The target was a MIP18 family-like domain-containing protein from a Euryarchaeota archaeon.

Target sequence: MKEAHRLLRDRTDPHGYPIRSEDILKSIVITDEGGVSLRVRPRMPHCPCCLFDLSLLSKEFLSSDAIKSVEILVVEIPGASDWNNALSISSSGL

Starting nanobody, numbered sequentially along the chain: QLQLVESGGGLVQPGGSLRLSCEASGFISSNRFDYWYRQAPGKQRELVAFISSSGYTYYADSVKGRFTISRDNAKNTVYLQMNSLRPEDTAIYYCVTGLAYPGGLDMYWGKGTPVTVSS

Structure prediction before any mutation:
């Protein structure tokens, strides 16, 4: 459980903003089964590097033995459903 | 692999218009994001316009009202209509596609097409 918080602790988005900031990380839920669920508002909602970085974050979470599943949902921006569909496809092979 | 080829760049006088095209070849999924970036000499690359898979668009403030991004899915081509061109629009213009696939997400860049706005 602390592994998810450790992976976020010093992480910044591609523009140097801390991903744990309340402007970006809107919620985190960690289950006893090793599930991690994030709701994220990208600081730069139209930037492709931010979308790519969220896909990398999913891979980094799943590289830990303690984390069994990851869901990253983009919220609060226009076009969030398009981002979420892309992230869902991206994570489906992990 | 996805390959992107831009065309339509060139030399134009201030106030003129150009239409850039970006044709994609290779495998494409329905969940794609398409962008135009530009880079002027000595400057950092900047986002100009973006269009999402559902057709949501965004424009940089410097080009709003002058530039229009569009996509023709049947031709696998993304366009940038550039009107009322100014010398500060001079740059190499790149098309970019973000493409999600099981196991990852990749960003593909075209080679760039130069645009020069000069009297």
């Amino acid at each position: 459980m602390k592994e998810a918080h450790r992976l976020l602790r010093d992480r910044t988005d591609p523009h140097g903003y801390p991903i744990r900031s309340e402007d970006i990380l809107k919620s985190i839920v960690i289950t006893d089964e090793g599930g991690v669920s994030l709701r994220v508002r990208p600081r730069m909602p139209h930037c492709p590097c931010c979308l790519f970085d969220l896909s990398l974050l999913s891979k980094e979470f799943l590289s830990s033995d303690a984390i069994k599943s990851v869901e990253i949902l983009v919220v609060e921006i226009p076009g969030a459903s398009d981002w979420n569909n892309a992230l869902s496809i991206s994570s489906s092979g992990l | 692999q996805l390959q992107l080829v831009e065309s339509g760049g060139g030399l134009v006088q201030p106030g003129g218009s150009l239409r850039l095209s970006c044709e994609a070849s290779g495998f494409i999924s329905s969940n794609r994001f398409d962008y135009w970036y530009r880079q002027a000499p000595g400057k950092q690359r900047e986002l100009v316009a973006f269009i999402s898979s559902s057709g949501y668009t965004y424009y940089a403030d410097s080009v709003k009202g002058r530039f229009t991004i569009s996509r023709d899915n049947a031709k696998n081509t993304v366009y940038l209509q550039m009107n009322s061109l100014r010398p500060e629009d001079t740059a190499i213009y790149y098309c970019v596609t973000g493409l999600a696939y099981p196991g990852g997400l990749d960003m593909y860049w075209g080679k760039g097409t130069p645009v020069t706005v000069s009297s």

All structures and binding effects described here were predicted by computation, not measured in the laboratory.

The first step introduced Ser52Asn in the nanobody's CDR2 and Leu105Val in its CDR3, giving a poorer predicted binder. Ser52 had hydrogen-bonded to target Asp82, whereas asparagine only grazed it. Valine still met target Leu51 and Phe52, though its shorter side chain may have filled that hydrophobic patch less well. The starting design remained the parent, the best design so far and the basis for further mutation.

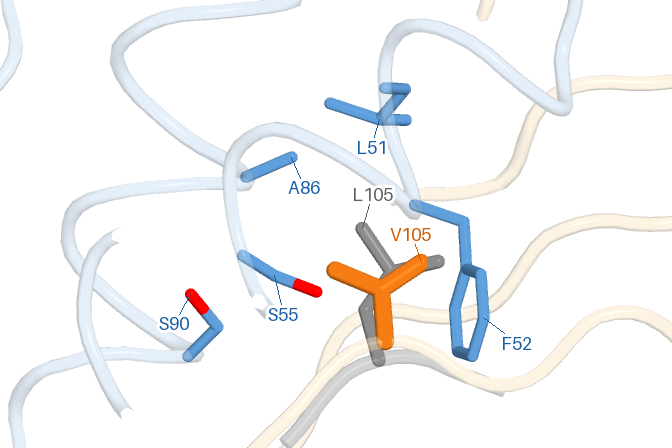
Leu105Val is shown with the old side chain in gray, the new one in orange, and target residues, including Leu51 and Phe52, in blue. Dashes in these pictures mark polar contacts in a single prediction; the text counts only contacts that most of the models share.

Asn31Asp in CDR1, paired with Leu105Gln, was predicted to diminish binding. Asp31 stayed against target Ile89 and added a hydrogen bond to target Asn85. Gln105 still lay on target Leu51 and Phe52, where burying a polar amide probably cost more than the new bond returned. Neither mutation was kept.

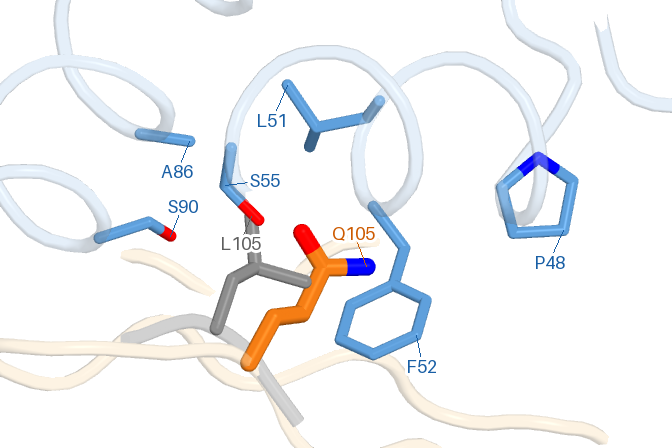
Leu105Gln is shown with target Pro48, Leu51, Phe52 and Ala86.

Step three combined Ser54His with Tyr101Ala and yielded a poorer predicted binder, which was set aside. Ser54 had hydrogen-bonded to target Asp82 through both backbone and side chain, while Tyr101 had only brushed target Ile89 and Ser90. The variant could not be placed reliably on the target, so the cause remained uncertain.

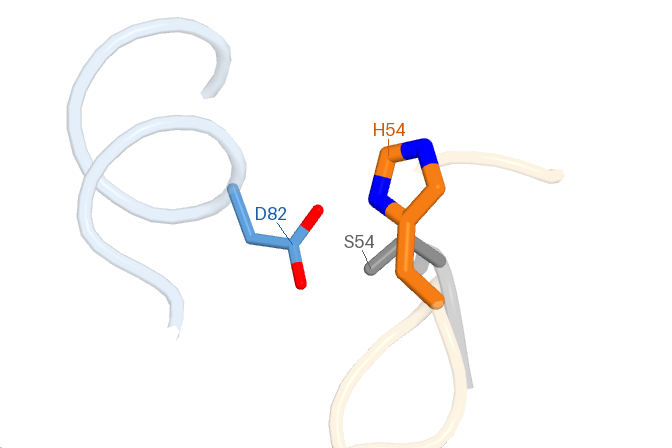
Ser54His is shown beside target Asp82.

With Asn31Leu and Tyr35Val, both in CDR1, predicted binding was essentially unchanged. Leu31 reached beyond target Ile89 to Asn85 and Ala86, and Val35 preserved the contact with target Pro48. However, binder Phe33 exchanged target Asp82 and Ala86 for Pro48, and binder Ser53 lost its hydrogen bond to Asp82. Gains and losses apparently cancelled, and the parent was retained.

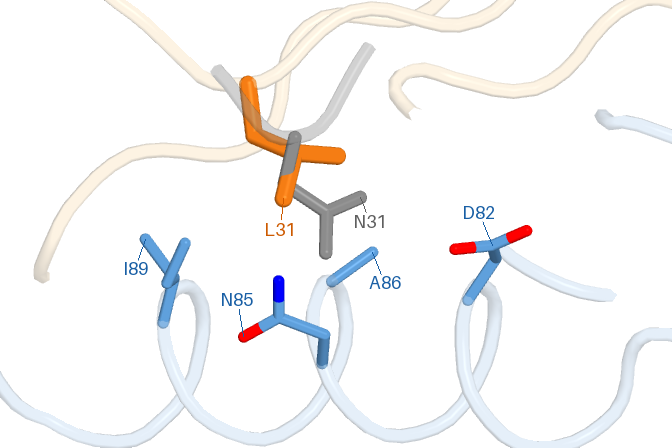
Asn31Leu is shown with target Asp82, Asn85, Ala86 and Ile89.

Next came Ser53Asn and Gly103Trp, which were predicted to diminish binding. Asn53 lacked the serine's hydrogen bond to target Asp82. Trp103 kept a backbone hydrogen bond to target Lys59 but lost the one to target Ser90, perhaps because that bond required a loop shape easier for glycine to adopt. Either loss could have been responsible, and both mutations were dropped.

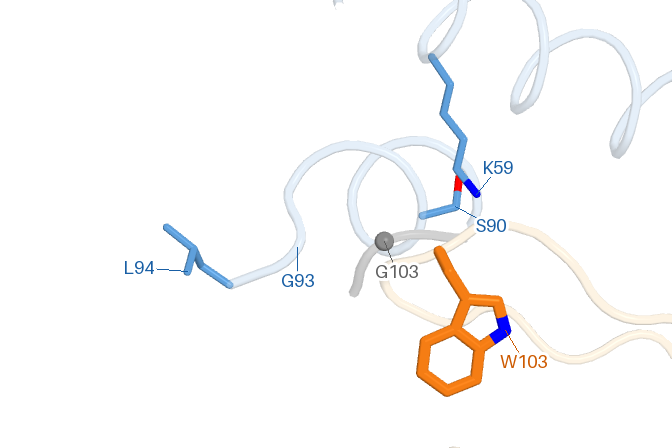
Gly103Trp is shown with target Lys59, Ser90, Gly93 and Leu94.

Phe33Leu together with Ala100Glu produced a far poorer predicted binder. In the parent, Phe33 lay against target Leu51, Asp82, Trp83 and Ala86, and Ala100 against target Ala86 and Ile89. No dependable model of the new complex emerged, but shrinking the aromatic side chain while bringing a charge to a nonpolar surface plausibly disrupted this packing. The parent stood.

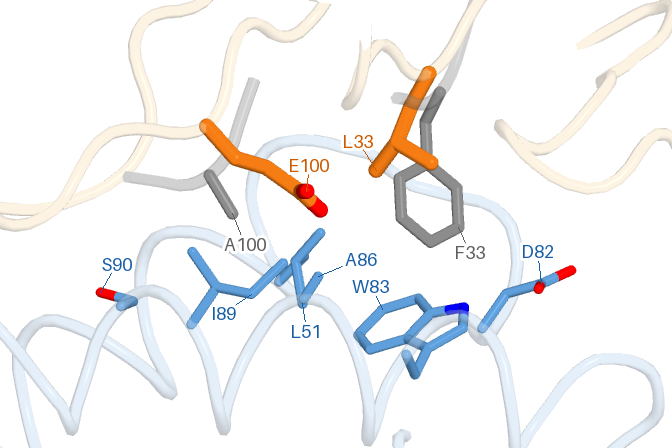
Phe33Leu and Ala100Glu are shown with target Leu51, Trp83, Ala86 and Ile89.

In step seven, Ser52Lys and Tyr101Ser were predicted to diminish binding severely and were discarded. Lysine might seem a natural partner for target Asp82, but it may have been too long for the space from which serine bonded to that residue. The variant's position on the target was too uncertain to confirm this or to exclude a role for Tyr101Ser.

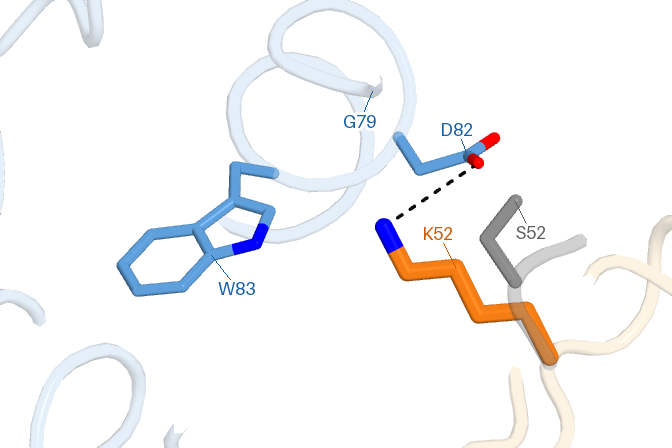
Ser52Lys is shown with target Gly79, Asp82 and Trp83.

Step eight combined Ser53Pro with Leu105Met and yielded a better predicted binder. Proline gave up the hydrogen bond to target Asp82 but rested against that residue, and its ring may have stiffened CDR2. Methionine kept the contacts with target Leu51 and Phe52 and extended to Ala86, suggesting that a long, flexible, nonpolar side chain suited the patch. Both mutations entered the new parent, their separate contributions unknown.

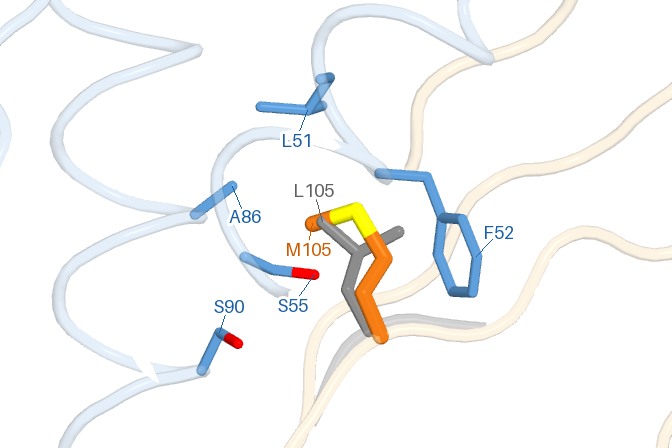
Leu105Met is shown with target Leu51, Phe52, Ser55 and Ala86.

Adding Ser54Arg and Tyr101Arg to this parent gave a poorer predicted binder. Arg54 formed a salt bridge with target Asp82 and a hydrogen bond to target Ser81, while Arg101 stayed at the fringe of the interface. Binder Met105, however, lost contact with target Phe52. That loss, or the cost of immobilizing and desolvating arginine, may have outweighed the new bonds. The pair was not retained.

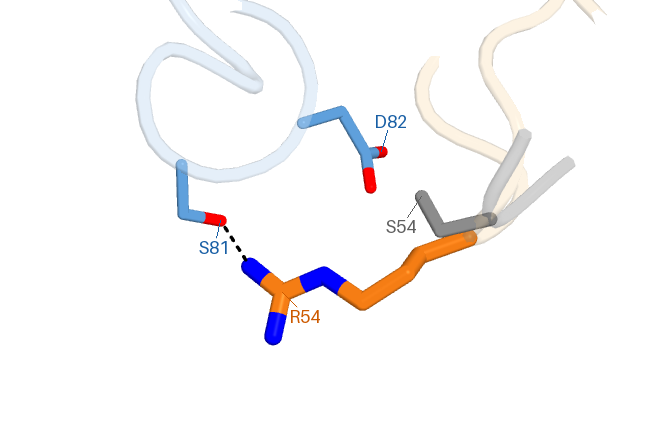
Ser54Arg is shown beside target Ser81 and Asp82.

The CDR3 mutations Gly98Leu and Pro102Ile were predicted to boost binding. Gly98 had made no lasting contact, whereas leucine covered the hydrophobic target residues Pro48, Leu51 and Phe52. Ile102 settled against target Ser92, which proline had only skimmed, and binder Gly103 gained backbone hydrogen bonds to target Ile89 and Ser92, although binder Ala100 parted from Ile89. Fuller packing and a better seated loop probably both helped, and the variant became the parent.

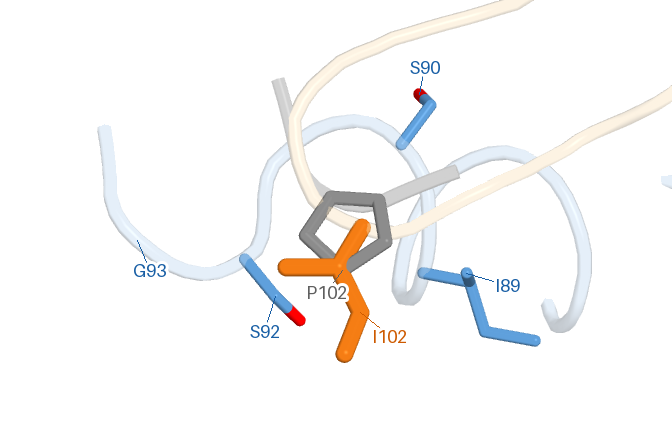
Pro102Ile is shown with target Ile89, Ser90, Ser92 and Gly93.

A poorer predicted binder resulted from Tyr101Phe and Gly103His. Phe101 remained as peripheral as the tyrosine had been. His103 held on to target Lys59 but lost the backbone pairing with target Ile89, Ser90 and Ser92. This echoed the tryptophan variant and suggested that the loop needed glycine here. The parent was unchanged.

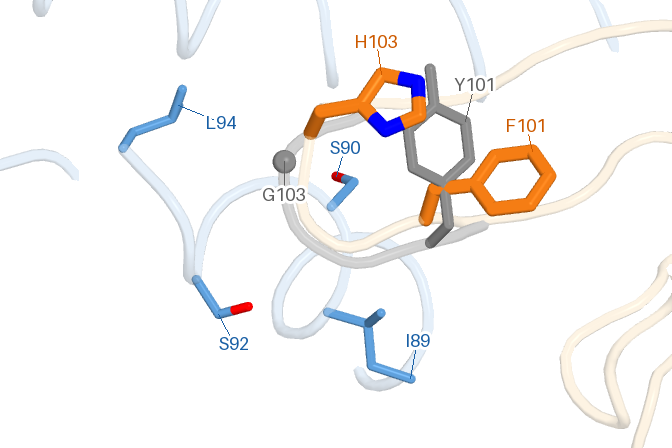
Gly103His and Tyr101Phe are shown with target Ile89, Ser90, Ser92 and Leu94.

In step twelve, Ser52Asn and Ser54Gly left predicted binding about the same and were not adopted. Both positions lost their side-chain hydrogen bonds to target Asp82, although Asn52 still touched it and Gly54 preserved the backbone bond. The serine hydroxyls therefore appeared dispensable in this combination.

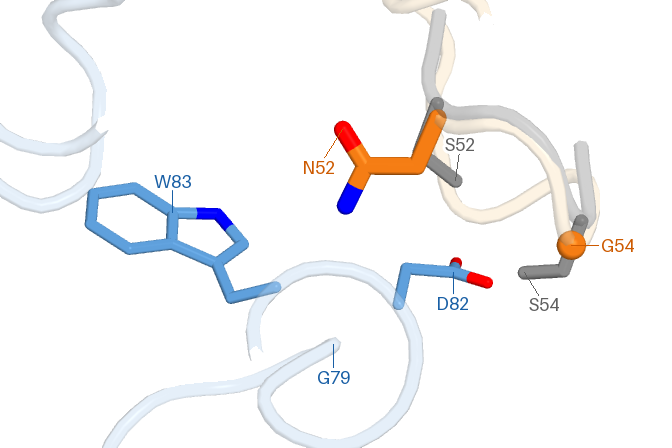
Ser52Asn and Ser54Gly are shown with target Gly79, Asp82 and Trp83.

Met105Ile and Met107Asp made a far poorer predicted binder. In the parent, Met105 spanned target Leu51, Phe52, Ser55, Ala86 and Ser90, but the shorter, branched isoleucine missed Phe52 and Ala86. Met107 had covered target Pro48 and Cys49, whereas aspartate found no stable partner. Uncovering this hydrophobic surface was the likely cause, and both methionines were kept.

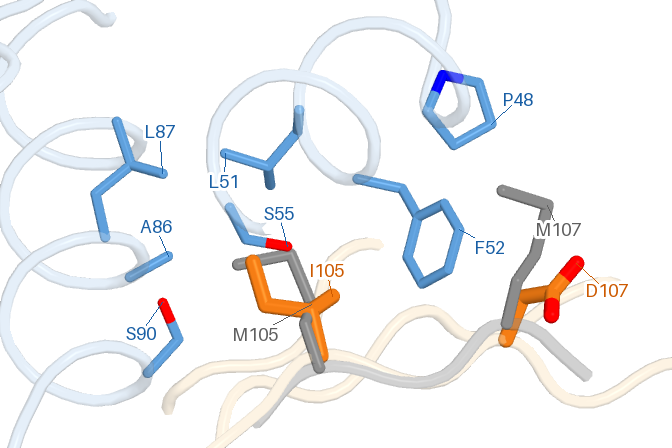
Met105Ile and Met107Asp are shown with target Pro48, Leu51, Phe52 and Ala86.

Ser52Asn was then paired with Tyr58His, a combination predicted to boost binding. This time Asn52 hydrogen-bonded to target Asp82, as serine had, and His58 took the tyrosine's place against target His46. Binder Met105 gained target Leu87, while binder Leu47 lost His46 and binder Gly103 lost its bond to target Ile89. These contacts did not clearly explain the improvement. Both mutations were carried forward.

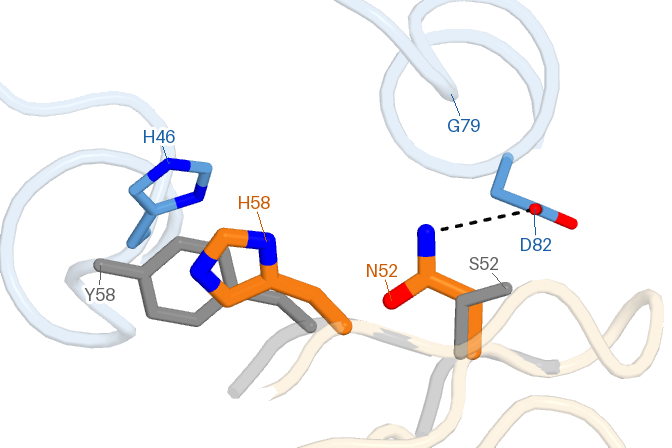
Ser52Asn and Tyr58His are shown with target His46, Gly79 and Asp82.

On the new parent, Pro53Tyr and Ser54His were predicted to diminish binding greatly. Tyr53 hydrogen-bonded to target Asp82 and Asn85, and His54 to Asp82, but the backbone bond from position 54 disappeared. Binder Asn52 also stopped packing against Asp82, and binder Tyr56 left target Pro78. The bulky rings seemed to have unseated CDR2 despite their new bonds, and neither was kept.

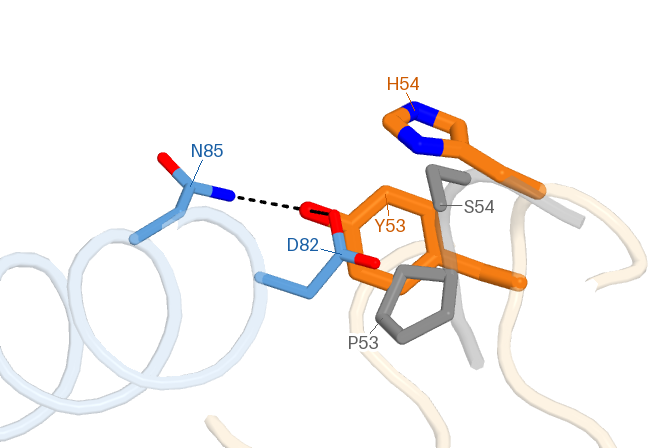
Pro53Tyr and Ser54His are shown with target Asp82 and Asn85.

Tyr101Phe with Gly104His made no appreciable difference to predicted binding. Phe101 again made only glancing contact, and His104 maintained the backbone hydrogen bond to target Ser90. Position 104 thus appeared to accept a side chain more readily than position 103. Contacts gained elsewhere, including that of binder Met107 with target Phe52, brought no evident benefit, and the parent stood.

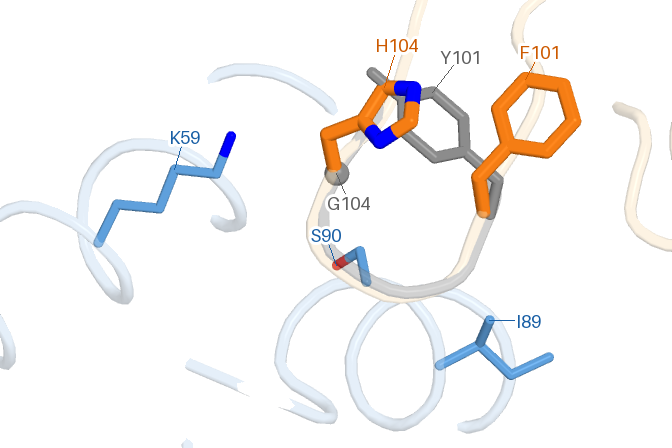
Gly104His and Tyr101Phe are shown with target Lys59, Ile89 and Ser90.

Step seventeen introduced Phe33Leu and Leu98Tyr, giving a poorer predicted binder. Leu33 touched only target Leu51, relinquishing Asp82, Trp83 and Ala86. Tyr98 kept target Pro48 and Phe52 but lost Leu51, and binder Met107 came away from Pro48. Leucine was probably too small at one site and tyrosine too bulky at the other. Both mutations were discarded.

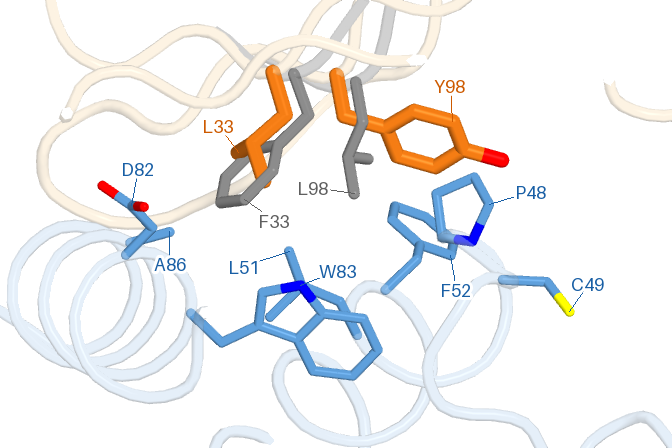
Phe33Leu and Leu98Tyr are shown with target Pro48, Leu51, Phe52 and Trp83.

The best design was therefore the product of step fourteen, carrying Ser52Asn, Ser53Pro, Tyr58His, Gly98Leu, Pro102Ile and Leu105Met. It was a far better predicted binder than the starting nanobody, and its interface was modelled with confidence.

Final sequence: QLQLVESGGGLVQPGGSLRLSCEASGFISSNRFDYWYRQAPGKQRELVAFINPSGYTHYADSVKGRFTISRDNAKNTVYLQMNSLRPEDTAIYYCVTLLAYIGGMDMYWGKGTPVTVSS

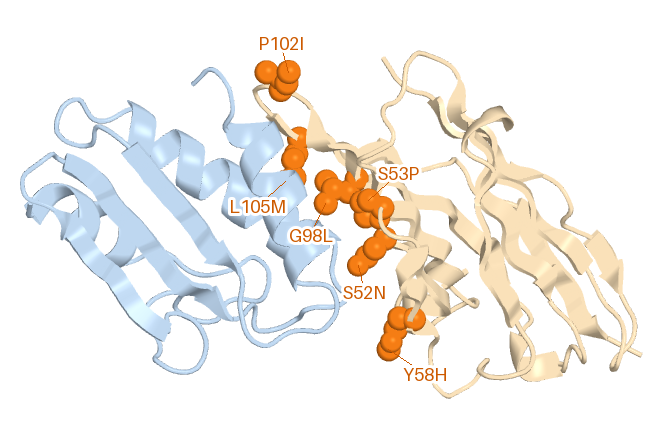
The final complex is shown with the target in pale blue, the binder in pale orange, and the side chains that differ from the start as orange spheres.

Overall, the predictions favored a binder that covered the target's hydrophobic helical surface, around Pro48, Leu51, Phe52, Trp83 and Ala86, with well-fitted nonpolar side chains. In the nanobody these were an aromatic ring at 33, leucine at 98, alanine at 100 and flexible methionines at 105 and 107. Variants with leucine at 33, shorter or polar residues at 105, or acidic residues at 100 or 107 were poorer predicted binders, although each mutation was tested alongside another.

Around this core, the predictions favored preserving backbone hydrogen bonds. Glycine at binder position 103, next to Ile102, allowed CDR3 to pair with target Ser90 and Ser92, and large side chains at 103 were best avoided. Target Asp82 was best met by compact binder residues, namely asparagine or serine at 52, proline at 53 and serine or glycine at 54, while the rings at binder positions 50 and 58 lay against target His46. Variants that crowded Asp82 with long cationic or bulky aromatic side chains were predicted to bind less well, even when they gained a salt bridge or new hydrogen bonds.